User: What surface does this 65-residue minibinder cover on its target, the Heimdallarchaeum transcription regulator TrmB N-terminal domain-containing protein?

Target: MPIDRCFTKLPEVVKQGKRCDIFECLFGMKPIQVRIYFYSLKKPRHIIEIASFINRDRTTALRLTNDLIKKGLIKKTAKKLEKGGIKYSYSGVSEKKAKKMLLETLREMEHALNNFIELNWLKLEEEIEEELNEEIIF

Starting binder: NENELFNMIFDIAGARGKVIEEYKEILKSGGPGAKERLAALKKEAADLAKDIRDAMKRLKESIAQ

Folding the sequences together gives this model.
């Protein structure tokens, strides 16, 4: 089962040679969700506006936006309608807050990266020698 | 700029991975000059690891501004 966060699969991502936007990789966001975040950062947006902006239906836009809320990148605000019911607007969290979140996630990636690059050459050599050992005829 | 630094880390890590795979292949095959080639590959991997750390430091500084 694939892991959502890019940095927990850093060795496989490196082998694939894949280009990745920093928001996509560190927050596990799709390219379309990066667009939603920045669109709602400029000003609060209703879901119909978001759906139109990304050229998707309302249900898809809502699913993608709710995932961003779960990640803490979008805030949902309720307005009570005069006739009854609730209308929601969605706002991207401030750039300053998003940068703090990005730095926290990047430090996790840095830790994983340090483990990746701290190679135990002696252990590697032992493993290869064990592979090459001939079977004992006994 | 942040995206460039971020992807540079992946590119350098990929290059290092290839160096380590060649190291493993030389270990298995051996032959004349293997010692010198293994030492060169080890140095190259260490240099790339330093480049990864430098890129990570610069990325953190860029985001923090």
């Amino acid at each position: 089962m694939p892991i959502d966060r890019c940095f927990t699969k850093l060795p496989e991502v490196v082998k694939q040679g894949k280009r990745c936007d920093i928001f996509e990789c560190l927050f596990g966001m799709k390219p379309i969700q990066v667009r939603i975040y920045f669109y709602s950062l400029k000003k609060p947006r209703h879901i119909i506006e978001i759906a139109s902006f990304i050229n998707r239906d309302r249900t898809t836009a809502l699913r993608l936006t709710n995932d961003l809320i779960k990640k803490g990148l979008i805030k949902k605000t309720a307005k009570k309608l005069e006739k009854g019911g609730i209308k929601y607007s969605y706002s991207g969290v401030s750039e300053k807050k998003a940068k703090k979140m990005l730095l926290e996630t990047l430090r996790e990636m840095e830790h994983a990266l340090n483990n990746f690059i701290e190679l135990n050459w002696l252990k590697l050599e032992e493993e290869i020698e064990e592979e090459l050992n001939e079977e004992i005829i006994f | 700029n942040e995206n460039e630094l971020f992807n540079m880390i992946f590119d350098i890590a990929g290059a290092r991975g290839k160096v380590i795979e060649e190291y493993k292949e030389i270990l298995k095959s051996g032959g004349p000059g293997a010692k010198e080639r293994l030492a060169a590959l080890k140095k190259e991997a260490a240099d790339l690891a330093k480049d990864i750390r430098d890129a990570m430091k610069r990325l953190k500084e860029s985001i923090a501004q």

Advisor: Its two helices cover a largely hydrophobic helical surface, bordered by a charged loop and several glutamates. All structures and outcomes here are model predictions, not experimental results.

User: What does changing the binder by Glu2→Leu + Ala13→Leu do?

Advisor: The predicted effect is positive, making this the working design. Binder Leu2 makes no lasting contact, but Leu13, in the first helix, extends alanine's contact with target Val14 to Leu113 and Phe116. Better hydrophobic filling probably explains the gain.

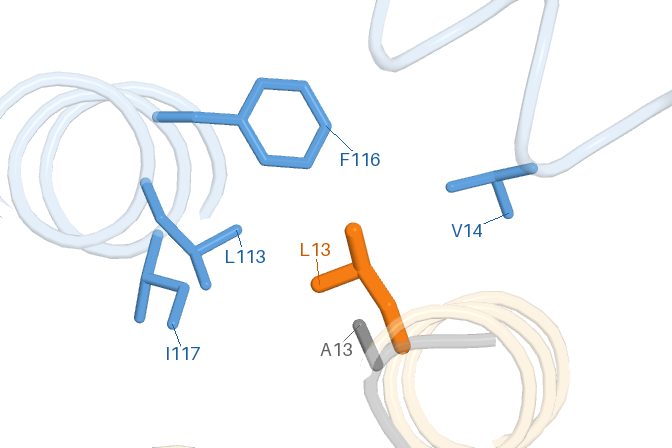
Ala13→Leu beside target Val14, Leu113 and Phe116, with the old side chain gray, the new orange and target residues blue. Here and below, any dashes link polar atoms that lie close in one sampled model; the text follows the consensus of the predictions, so the two can differ.

User: And Asn3→His + Asn7→Glu?

Advisor: This is predicted to destabilize the complex greatly. The binder's asparagines hydrogen-bond to target Asp21 and the Cys20 and Ile22 backbones. Their replacements lose these bonds, and binder Asp11 loses its salt bridge to target Arg19.

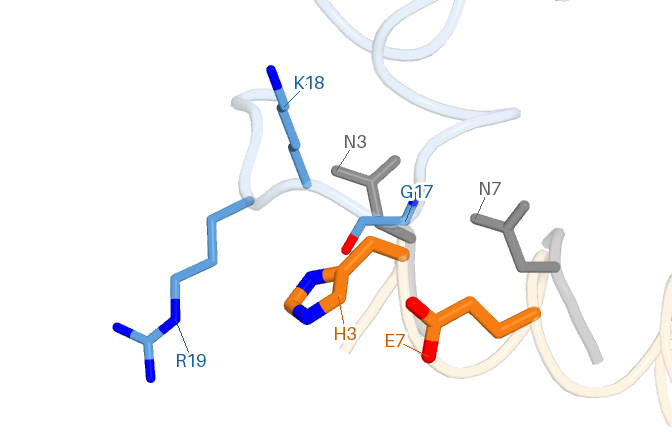
Asn3→His + Asn7→Glu near target Gly17, Lys18 and Arg19, old binder overlaid on the new pose.

User: What about Ile9→Pro + Ala34→Ser + Leu59→Tyr?

Advisor: The predicted effect is strongly negative. The binder sits differently, its second-helix Tyr59 trading target Ile22 for Val14 and Leu26. Proline reaches target Leu10 but may distort the first helix.

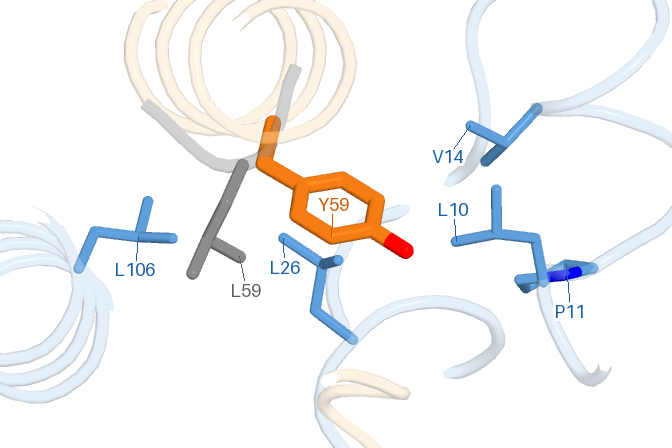
Leu59→Tyr near target Val14, Leu26 and Leu106, binders overlaid.

User: Asn7→His + Phe10→Lys?

Advisor: The pair is predicted to be very harmful. Histidine loses the hydrogen bond to target Cys20, while lysine gives up phenylalanine's packing against target Leu10, Val13 and Met109. A charge probably suits that greasy patch poorly.

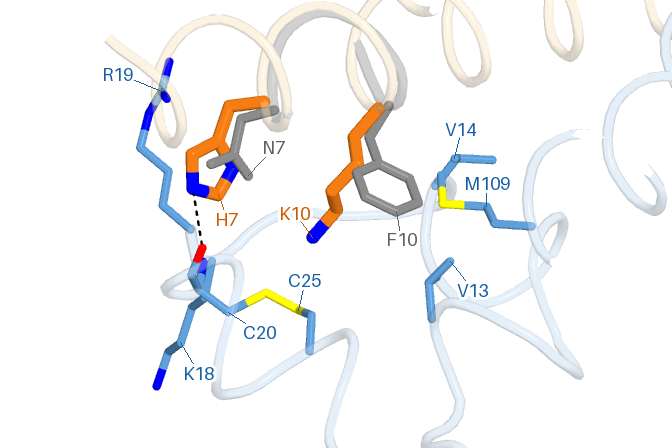
Asn7→His + Phe10→Lys near target Val13, Cys20 and Met109.

User: How does Leu13→Ala + Lys18→Asn + Met56→Phe fare?

Advisor: It is predicted to be harmful. Binder Phe56 adds contact with target Leu113, and position 18 stays off the interface. Alanine only grazes target Val14, so losing leucine's packing is a plausible cause.

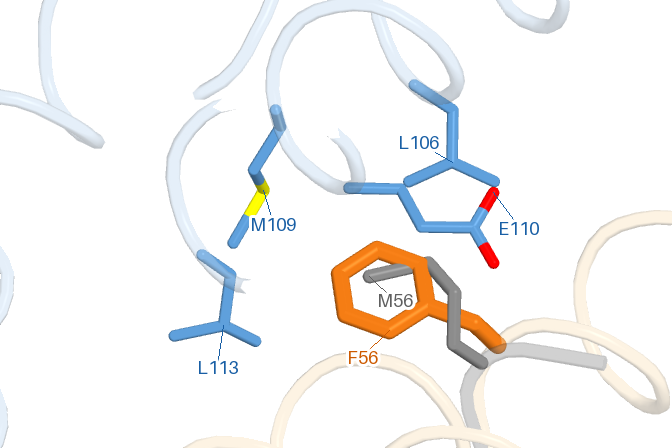
Met56→Phe near target Leu106, Met109 and Leu113.

User: Gly14→Arg + Gly17→Glu + Arg53→Asn?

Advisor: This variant is predicted to stabilize the complex and becomes the working design. Where the glycines offer little, binder Arg14 hydrogen-bonds to the target's Val13 and Val14 backbones, and Glu17 rests against target Phe116. Replacing glycines may also steady the helix. Binder position 53 still just brushes target Asn114.

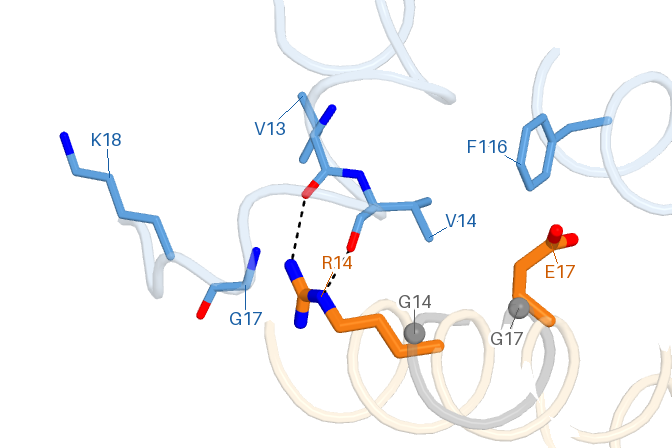
Gly14→Arg + Gly17→Glu near target Val13, Val14 and Phe116.

User: What of Phe6→Leu + Asn7→His + Leu13→Phe?

Advisor: The predicted effect is sharply negative. Histidine and the new phenylalanine retain their predecessors' partners, but the smaller Leu6 loses target Cys20 and Leu26, perhaps underfilling that pocket. Binder Arg14 and Glu17 also lose contacts.

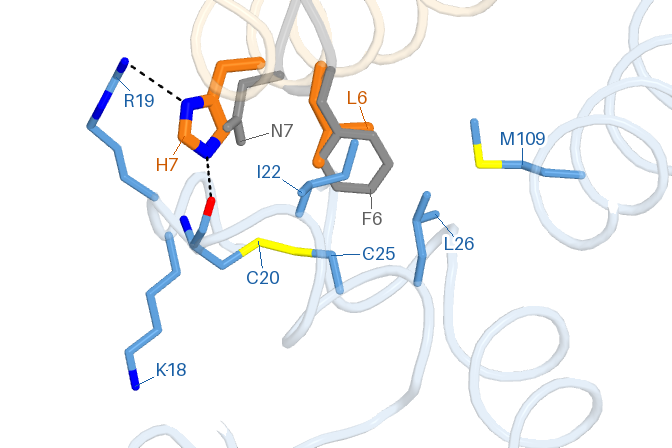
Phe6→Leu + Asn7→His near target Arg19, Cys20 and Leu26.

User: And Ile20→Arg + Gly33→Asn + Asn53→Met?

Advisor: These changes are predicted to be helpful and join the working design. Binder Arg20 exchanges isoleucine's contact with target Leu119 for hydrogen bonds to Asn120, packing against Trp121 and Leu124, and a salt bridge to Glu127. Its long stem and charged tip seem suited to this mixed surface. Binder Met53 meets target Leu113 and Asn114, while Asn33, in the binder's loop, stays clear.

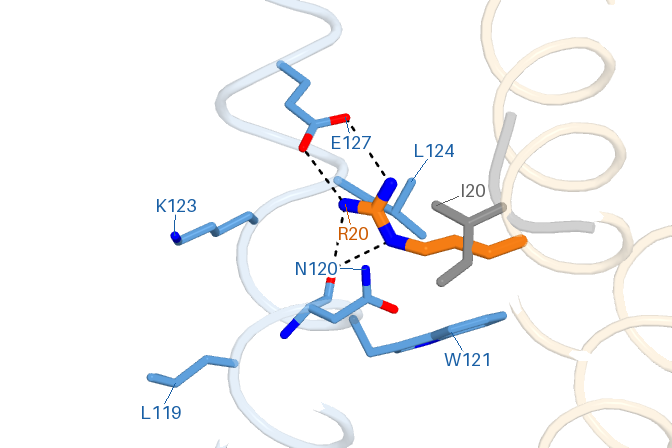
Ile20→Arg near target Asn120, Trp121 and Glu127.

User: Met56→Leu + Lys60→Met?

Advisor: Together they are predicted to destabilize the complex severely. Leucine keeps methionine's partners, but binder Met60 cannot replace lysine's salt bridge to target Glu110. That loss may matter, though neither change is isolated.

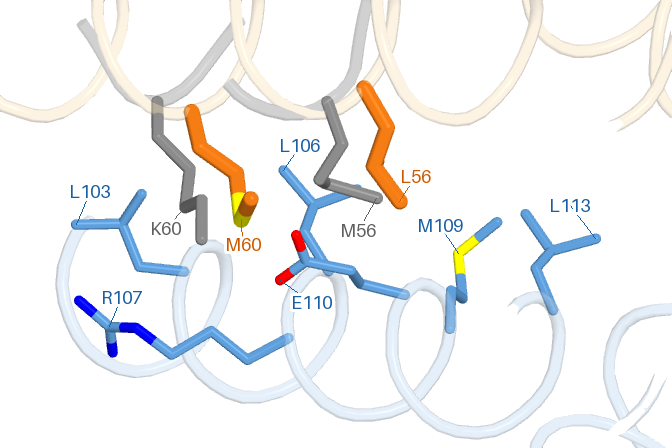
Met56→Leu + Lys60→Met near target Leu106, Met109 and Glu110.

User: How about Phe10→Ile + Lys28→Asn + Ala64→Tyr?

Advisor: This is predicted to be very harmful. Isoleucine loses the ring's contacts with target Cys6 and Met109, and asparagine loses lysine's with target Ile128 and Glu131. Tyrosine's new hydrogen bond to target Arg107 apparently cannot compensate.

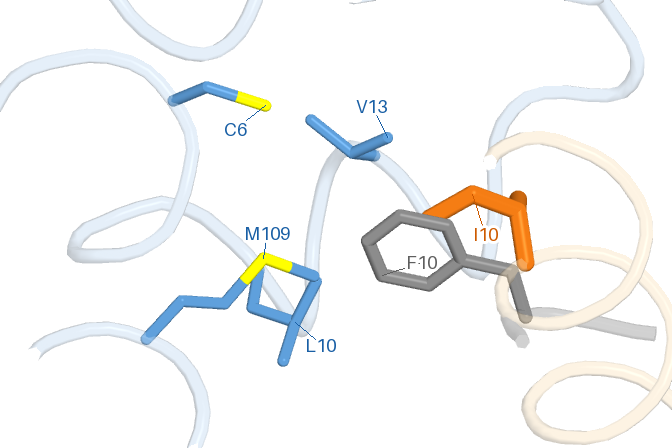
Phe10→Ile near target Cys6, Val13 and Met109.

User: Asn3→Ala + Leu13→Phe + Ala64→Trp?

Advisor: A large negative effect is predicted. Alanine forfeits the hydrogen bonds to target Asp21 and Ile22, possibly freeing that end. The binder shifts, with Phe13 meeting target Ile3 and Phe7 instead of Val14 and Phe116, and tryptophan lying against target Leu103.

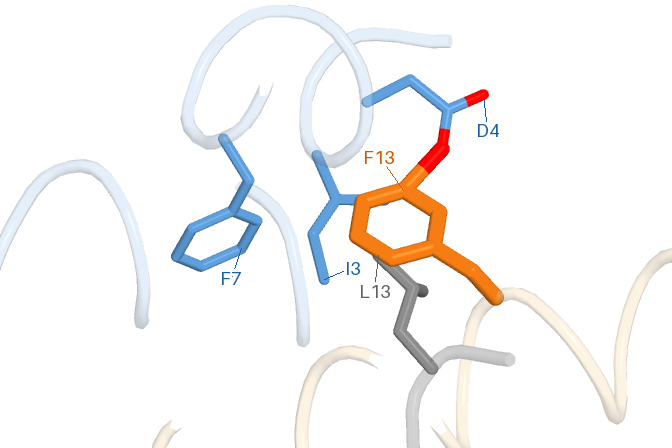
Leu13→Phe near target Ile3 and Phe7, binders overlaid.

User: What happens with Asn3→Gln + Arg16→Tyr + Arg20→Gly?

Advisor: The predicted effect is negative. Glutamine and tyrosine still hydrogen-bond to the target backbone. Glycine loses binder Arg20's links to target Asn120, Trp121 and Glu127, probably the main cost.

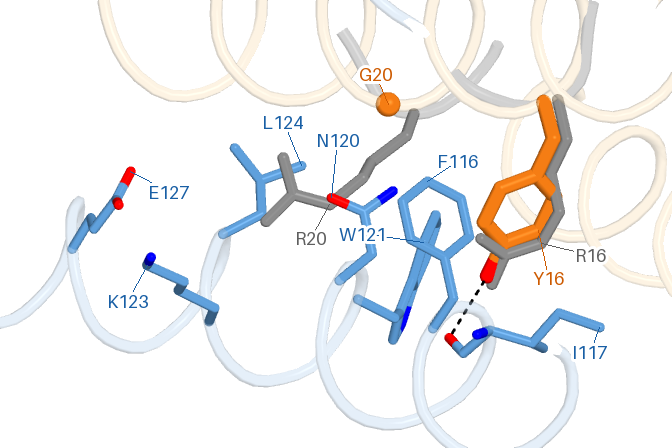
Arg16→Tyr + Arg20→Gly near target Ile117, Asn120 and Glu127.

User: Leu13→Gln + Lys28→Met + Ala49→Glu?

Advisor: These are predicted to destabilize the complex greatly. Glutamine brings a polar group against target Val14 and Leu113, a likely mismatch. Methionine loses target Ile128 and the Glu131 salt bridge, and glutamate loses alanine's contact with target Ile117.

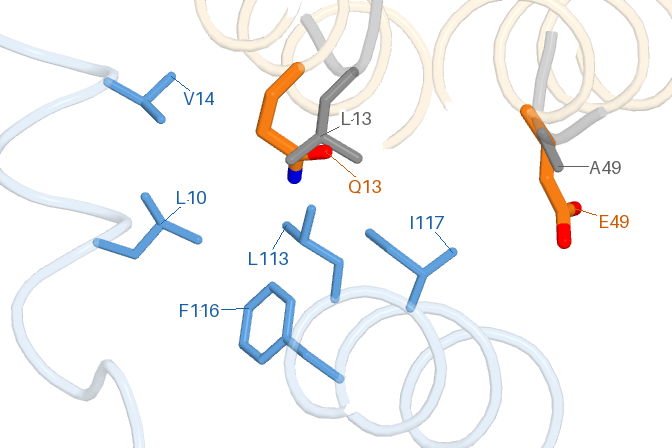
Leu13→Gln + Ala49→Glu near target Val14, Leu113 and Ile117.

User: And Arg14→Gln + Arg16→Ser + Ala64→Phe?

Advisor: The variant is predicted to be highly harmful. Glutamine keeps the backbone bond to target Val14 but not Val13, and serine seems too short for target Ile117 and Asn120. Binder Arg20's salt bridge also disappears, while phenylalanine gains packing against target Leu103.

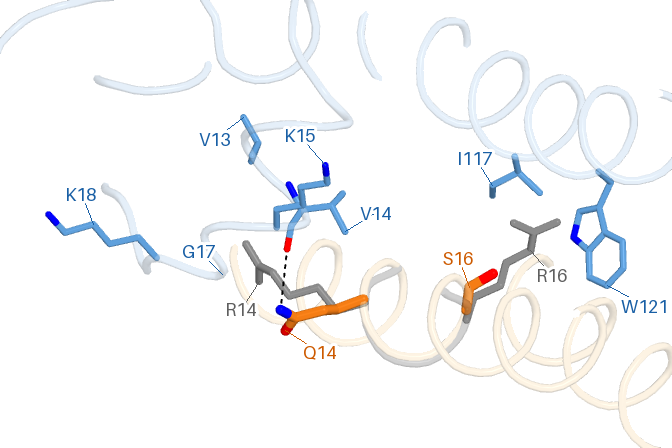
Arg14→Gln + Arg16→Ser near target Val13, Val14 and Ile117.

User: Phe6→Gly + Leu13→Thr?

Advisor: Here the predicted effect is strongly negative. Neither replacement holds a contact, and the binder adopts another pose, plausibly because its hydrophobic anchors around target Ile22 and Val14 are gone.

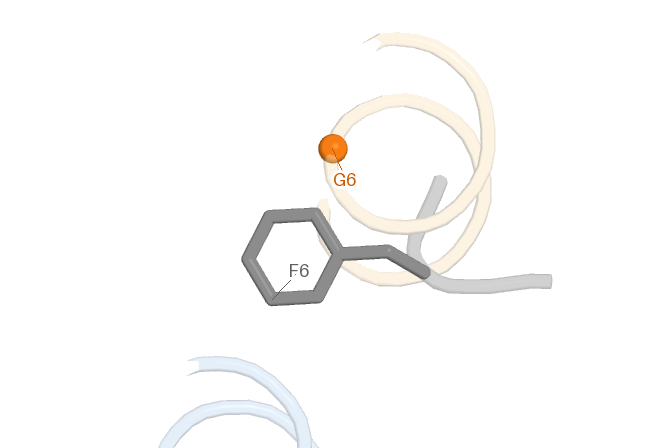
Phe6→Gly, binders overlaid, with no target residue near enough to draw.

User: What about Ala49→Arg + Met56→Leu?

Advisor: This pair is predicted to be very harmful. Arginine adds a salt bridge to target Glu125, but the binder shifts and its Leu56 lacks methionine's contacts with target Leu106 and Met109. Arginine's bulk may displace the helix.

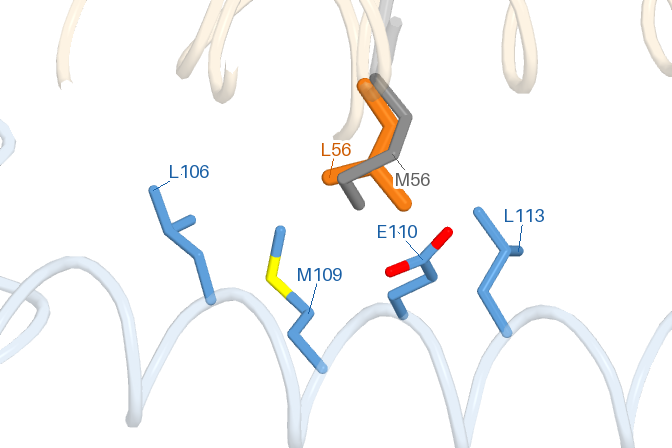
Met56→Leu near target Leu106, Met109 and Glu110, binders overlaid.

User: Leu13→Val + Arg20→Glu + Lys60→Arg?

Advisor: It is predicted to destabilize the complex severely. Binder Arg60 preserves lysine's contacts, but valine loses target Val14 and Phe116. Glutamate only skims target Asn120 and Leu124, and may be repelled by target Glu127.

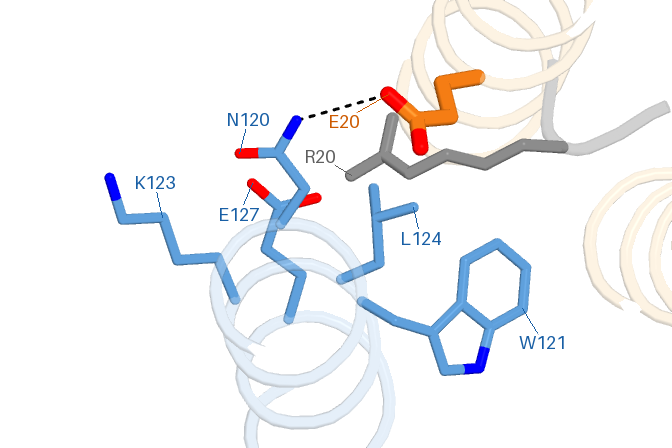
Arg20→Glu near target Asn120, Leu124 and Glu127.

User: Which design is best overall?

Advisor: The working design, carrying Glu2→Leu + Ala13→Leu + Gly14→Arg + Gly17→Glu + Ile20→Arg + Gly33→Asn + Arg53→Met, is predicted to be far better than the start, with a confidently modelled interface.

Its sequence: NLNELFNMIFDILRAREKVREEYKEILKSGGPNAKERLAALKKEAADLAKDIMDAMKRLKESIAQ

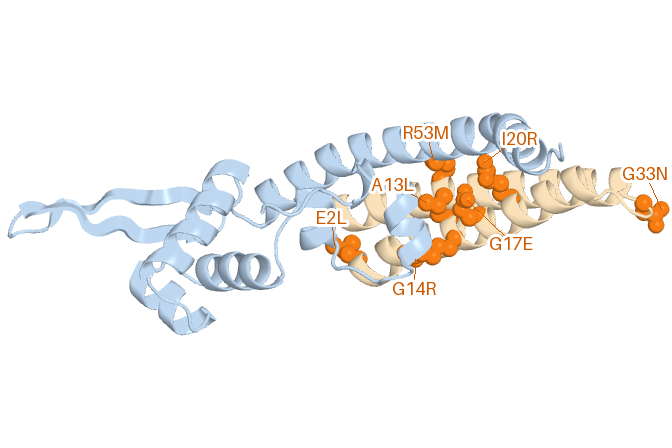
The final complex, target pale blue and binder pale orange, with changed side chains as orange spheres.

User: What does this target want from a binder?

Advisor: Every variant combines changes, so individual preferences are inferred. The predictions favor a hydrophobic center: aromatic binder Phe6 and Phe10 around target Met109, Leu13 against target Val14 and Phe116, and flexible Met56 against target Leu106.

Around it, they favor hydrogen bonds from binder Asn3 and Asn7 to the target loop, and from Arg14 and Arg16 to the target backbone. Positive side chains at binder positions 20, 28 and 60 complement target Glu127, Glu131 and Glu110, respectively.

They disfavor variants that replace the binder's central aromatics or Leu13, remove those positive charges, put proline in the first helix, or swap small Ala49 for a larger charged residue.